Mutating a minibinder against a DUF3224 protein

Our target was a DUF3224 domain-containing protein from Mycobacteriaceae. Its site was a stretch of strands and neighbouring loops, where aromatic and small nonpolar residues lay among charged ones.

Here is the target sequence: MTTQINALFEIASWDETPFEDGDSEGDEETKLTEALVKKRYSGDIDATSTTKWLMAYAPDKSATYVGVEHVTGIVGGRRGGLVLMHDGKFTDGVATAVIRVVSGTGELAGATGSGTFRADPAGSVVLDLDG

And here is the starting binder, 75 residues long: PDLFDMVVEMLRENGLDELADFFEEAKKNGMSEDELKKEFEKRLKEYGENGILTEAQVRRVRSQFLYLANPYGHQ

Predicted starting complex, target first:
Amino acid sequence: MTTQINALFEIASWDETPFEDGDSEGDEETKLTEALVKKRYSGDIDATSTTKWLMAYAPDKSATYVGVEHVTGIVGGRRGGLVLMHDGKFTDGVATAVIRVVSGTGELAGATGSGTFRADPAGSVVLDLDG
Amino acid sequence: PDLFDMVVEMLRENGLDELADFFEEAKKNGMSEDELKKEFEKRLKEYGENGILTEAQVRRVRSQFLYLANPYGHQ
């Protein structure tokens, strides 16, 4: 049985640092960072999360990113933890990602599924949970 | 667009035109992006304390600011 979860999120903190020195001669246009982002969800999710993204910025300041997110609280009426994987892009001030459910705990144990993430800068997530 | 332009646009979309006007003028007068970040937090706090914005509105506007201000291009 697939349950569609619709949620909004607010960013509570965002800490981003390069994980390479900026002294690389000849290629100062490529930037790789890690971002630690904490969020609070509302709507069909009542939870907080911690996300780590690895960001790959292009010279035009667009980016491709991947990461994992650990959601803790209530998701679609089920209490527990949910780990999500993000694969996304950031272009012209808009972030979009596809989401894959990696694992769940508590009442979310055995959860699988997929979803989408968007920020512009208003934040939203849609998940389709199986199980 | 630079951080000032994005913050001004975000503030107008949230109906905070007086604050948007302040930052638009501050850009013309040479305010740095570090100063923008500090001043934004200060003024947003004041708007919450003075009742211009509810706590929920403060959280939403701050969330949008953090999204705009913290990716690599604006740090």

Every structure and every effect on binding came from computer prediction, and none was measured.

At the start, the binder met the target through its fourth helix and the loop after it. Its contacts ran from target strand residues E10, I11 and A12 across to W14, Y57 and F90, and out to the loops carrying G93 and P121. Each variant was made from the best design so far, which I'll call the parent, and compared with it.

1. We begin in the binder's fourth helix with L66->R, which was expected to hurt binding. The leucine had rested against target I11, and with arginine the binder could not be placed reliably. A charged group was probably a poor substitute in that nonpolar contact.

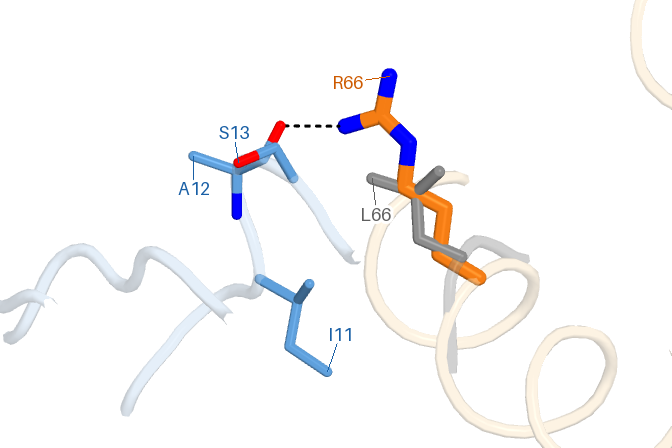
L66->R beside target I11, A12 and S13, with the old side chain in gray, the new one in orange and target residues in blue. Only one of the repeated predictions is pictured each time, with dashes for its possible hydrogen bonds; some don't hold up in repeat predictions, and the text doesn't count them.

2. In the loop after that helix, Y72->E was predicted to be damaging. The parent's tyrosine lay against target Y57, whereas the glutamate variant had no dependable binding geometry. Putting a negative charge in place of that ring may have been unfavorable, though we have no new contacts to confirm it.

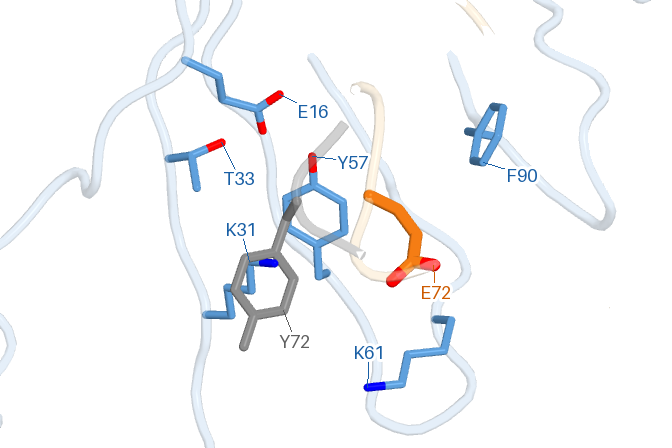
Y72->E with target E16, K31, T33, Y57, K61 and F90.

3. Back on the helix, the modelled interface deteriorated with R59->L. Arginine had formed a salt bridge with target E10, which leucine only grazed. The likely cost was the loss of that charge pair, since a hydrocarbon side chain cannot replace it.

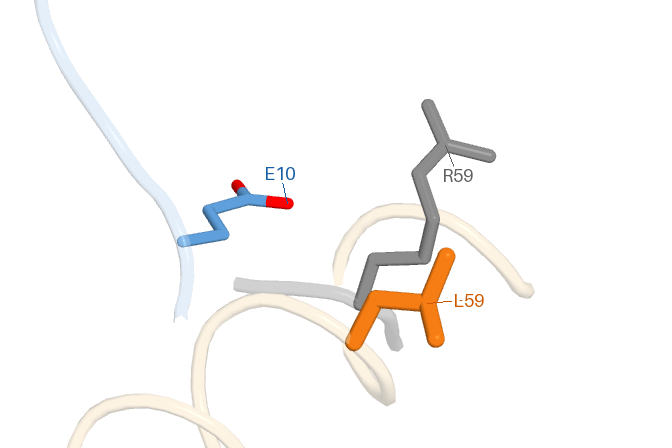
R59->L next to target E10.

4. The helix mutation S63->V was predicted to be severely damaging. Serine had nestled against target E10 and I11 and hydrogen-bonded to the I11 backbone, while valine left the binder's placement uncertain. Valine is branched and has no hydroxyl, so crowding, a lost bond or both could have been responsible.

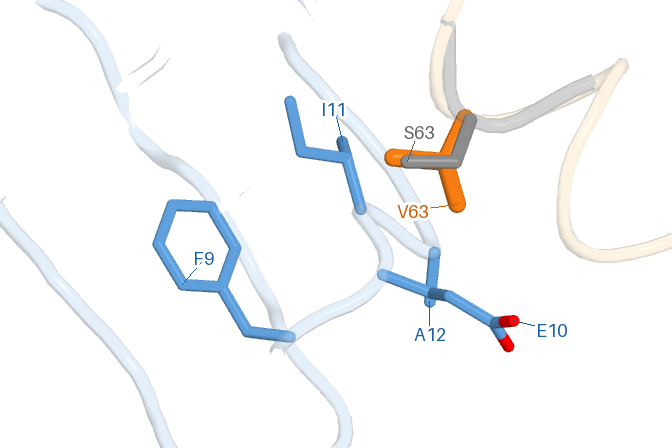
S63->V laid onto the parent's pose, near target F9, E10, I11 and A12.

5. One residue earlier, R62->Y was expected to hurt. The arginine had made a hydrogen bond to the backbone of target A12, but tyrosine found no lasting partner. Presumably the long, flexible donor could reach that backbone in a way the stiffer ring could not.

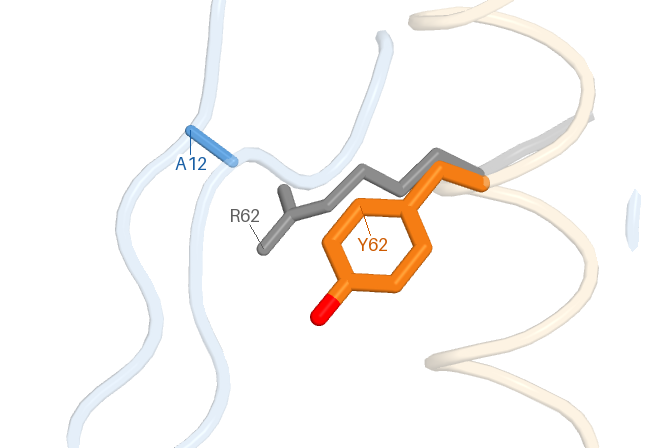
R62->Y alongside target A12.

6. With Y67->F, further along the helix, the modelled interface improved greatly. Tyrosine had sat among target I11, W14, F90, G93, A119 and P121, hydrogen-bonding to the backbones of G93, A95 and A119. Phenylalanine gave up those bonds, kept the neighbours and added close contact with V94 and A95. My reading is that, in this largely nonpolar pocket, the bonds had not repaid the cost of taking a hydroxyl out of water. This variant became the parent.

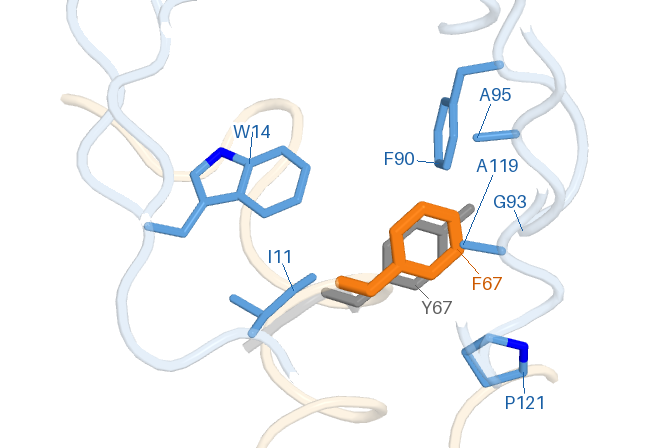
Y67->F among target I11, W14, F90, G93, A95, A119 and P121.

7. The loop mutation Y72->S was predicted to be tolerated, with no real gain, so the parent stayed. In this parent, tyrosine touched target K31, Y57 and K61. Serine still met Y57 and hydrogen-bonded to K31, including through the backbone. Those bonds may have offset the missing ring, which suggests that glutamate's trouble went beyond losing an aromatic group, although the parents differed.

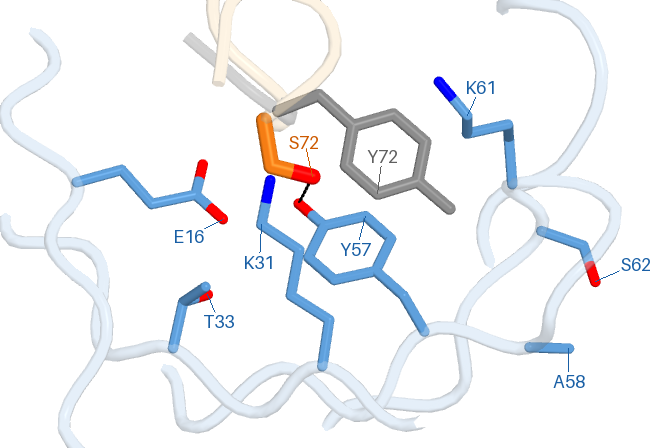
Y72->S with nearby target residues, including K31, Y57 and K61.

8. In the helix, L68->S was expected to hurt badly. Leucine had leaned on target P121, and serine held no consistent contact. Elsewhere, binder L66 picked up target S13, while binder F67 lost target W14. The leucine may therefore have both covered the proline and helped seat the helix.

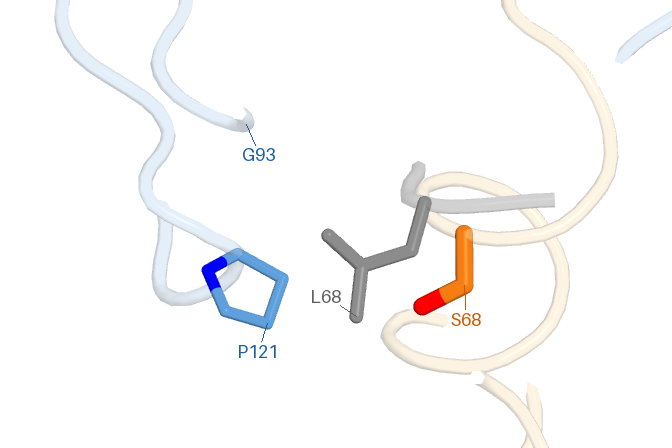
L68->S near target G93 and P121.

9. At the end of the helix, N70->H was predicted to be advantageous. Asparagine had touched only target W14. Histidine kept that contact, reached Y57 and F90, and hydrogen-bonded to Y57, so a polar ring seemed well suited to this aromatic patch. Other contacts shifted too: binder P71 gained target K61, and binder H74 gained contact with target Y57 and a hydrogen bond to E16. Meanwhile, binder R59 lost its salt bridge to target E10, and binder F67 and P71 parted from target W14. We carried this variant forward as the parent.

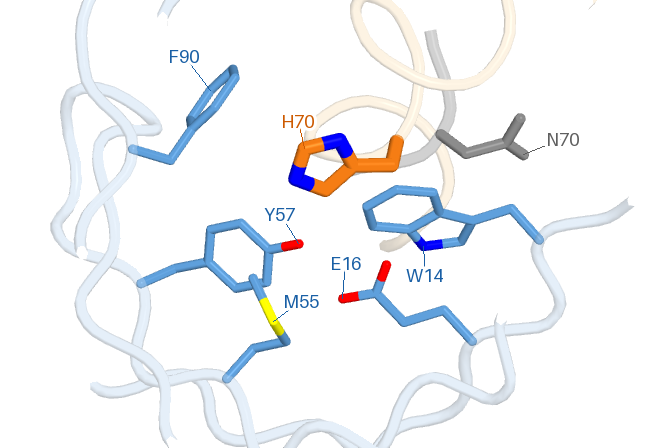
N70->H among target W14, E16, M55, Y57 and F90.

10. The modelled interface deteriorated sharply with F67->K. The binder's phenylalanine had been surrounded by target I11, F90, G93, V94, A95, A119 and P121, and with lysine no trustworthy arrangement emerged. Burying a charge in such a nonpolar pocket would probably have been very costly.

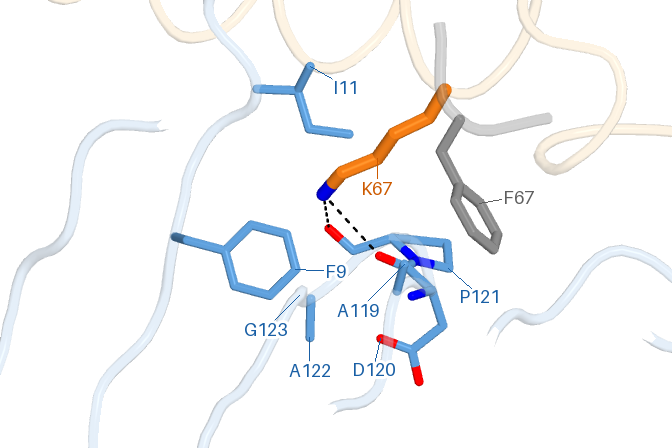
F67->K with target residues including F9, I11, A119, D120 and P121.

11. Next came S63->F on the same helix, and it was expected to hurt severely. Where serine had fitted against target E10 and I11 and bonded to the I11 backbone, phenylalanine gave no reliable placement. Together with valine, this suggested a tight spot suited to a small hydrogen-bonding side chain.

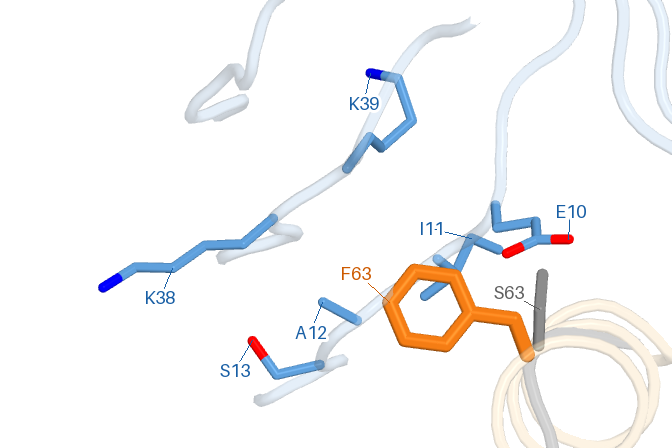
S63->F laid onto the parent's pose, with target E10, I11, A12, S13, K38 and K39.

12. In the binder's terminal loop, H74->N left the modelled interface about as good as before, and was not kept. Histidine had touched target E16, K31, T33 and Y57, with a hydrogen bond to E16 and a backbone hydrogen bond to K31. Asparagine retained only a contact with E16, so that network apparently contributed less than its appearance suggested.

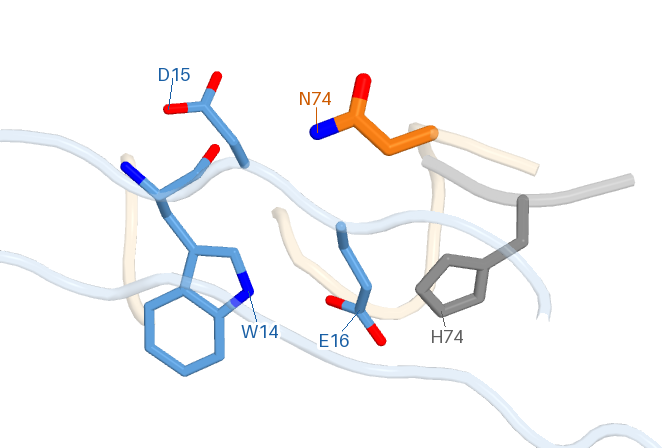
H74->N near target W14, D15 and E16, with the parent laid onto the variant's pose.

13. At the same position, H74->K was predicted to be tolerated, with little change either way, and the parent stood. Lysine kept none of histidine's contacts and formed no stable ones of its own. A residue so near the chain's end may simply have been too mobile to add much.

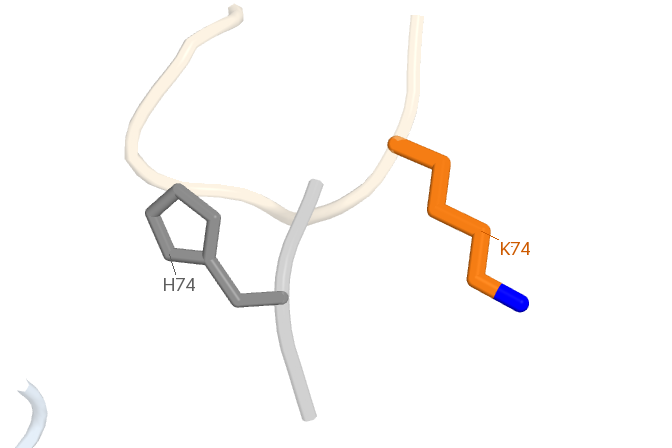
H74->K with the parent laid onto the variant's pose and no target residue near enough to draw.

14. Returning to the helix, R59->V was expected neither to help nor to hurt, so arginine remained. By now it only brushed target E10, and valine settled against that same residue. Remember that leucine had replaced an intact salt bridge. Here the bridge was already gone, which plausibly left less to lose.

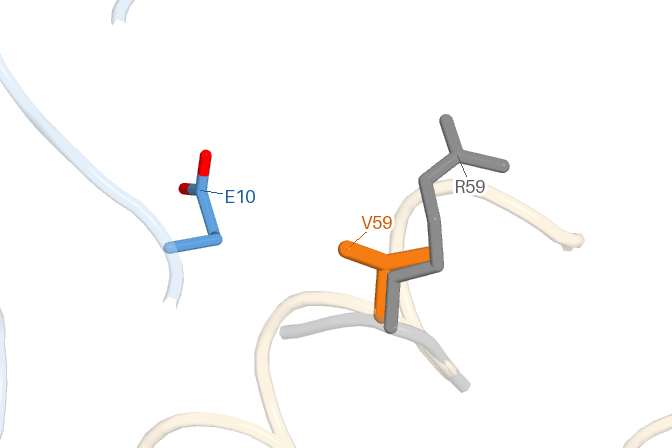
R59->V beside target E10.

15. The mutation F67->W was predicted to be damaging. Like phenylalanine, tryptophan contacted target I11, F90, A95 and A119. It also reached F9, W14, W53 and F117, but lost G93, V94 and P121. The larger ring may have sat differently at some cost to the fit, though the contacts alone did not explain the result.

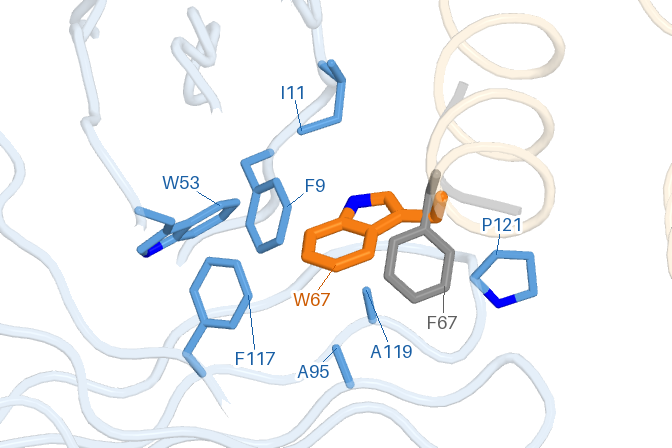
F67->W among target F9, I11, W53, A95, F117, A119 and P121.

16. In the same pocket, F67->V was predicted to be tolerated, roughly matching the parent without replacing it. Of phenylalanine's target neighbours, valine kept just A119 and P121. The contacts did not show why this cost so little, but nonpolar character may have mattered more than filling the pocket.

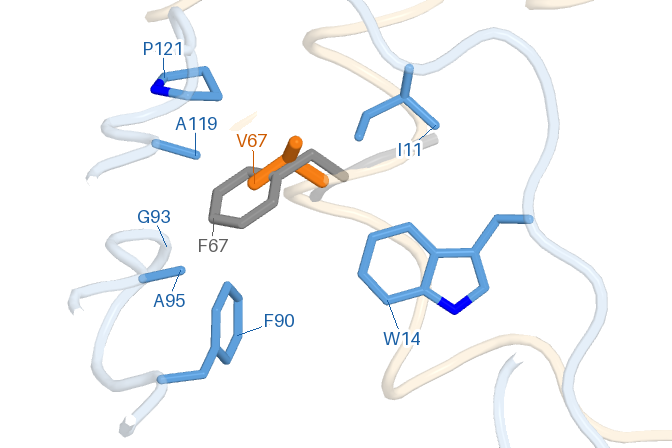
F67->V among target I11, W14, F90, G93, A95, A119 and P121.

The best design overall was therefore variant 9, carrying Y67->F and N70->H. Its interface was predicted with confidence, and to be far better than the starting one.

Here is its sequence: PDLFDMVVEMLRENGLDELADFFEEAKKNGMSEDELKKEFEKRLKEYGENGILTEAQVRRVRSQFLFLAHPYGHQ

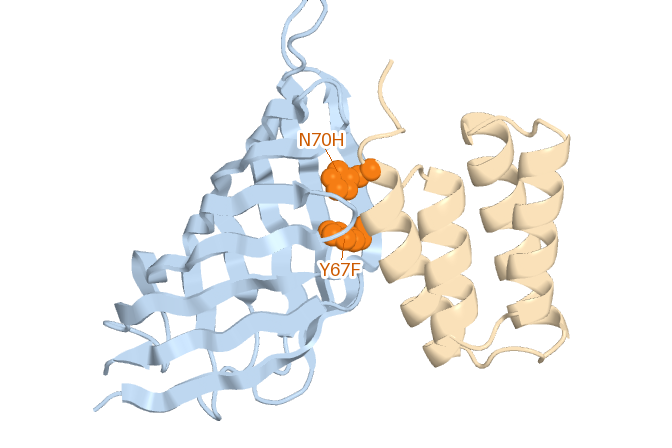
The final complex, with the target in pale blue, the binder in pale orange and the side chains from Y67->F and N70->H as orange spheres.

So what did this target want from a binder? The predictions favored an interface carried by the fourth helix, with a nonpolar side chain at binder position 67 facing target I11, F90, A119 and P121. Phenylalanine served, and valine did about as well. They also favored histidine at binder position 70 against target W14, Y57 and F90, a small serine at 63 by the target's I11 backbone, and arginine at 62 reaching its A12 backbone. Binder leucines 66 and 68, covering target I11 and P121, were preferred to the polar replacements tried.

The binder's edges were more forgiving. Position 74 accepted asparagine or lysine, 72 accepted serine, and R59 seemed to matter only while its salt bridge was present. What the predictions advised against was lysine, tyrosine or tryptophan at 67, larger nonpolar groups at 63, serine at 68, arginine at 66, tyrosine at 62 and glutamate at 72.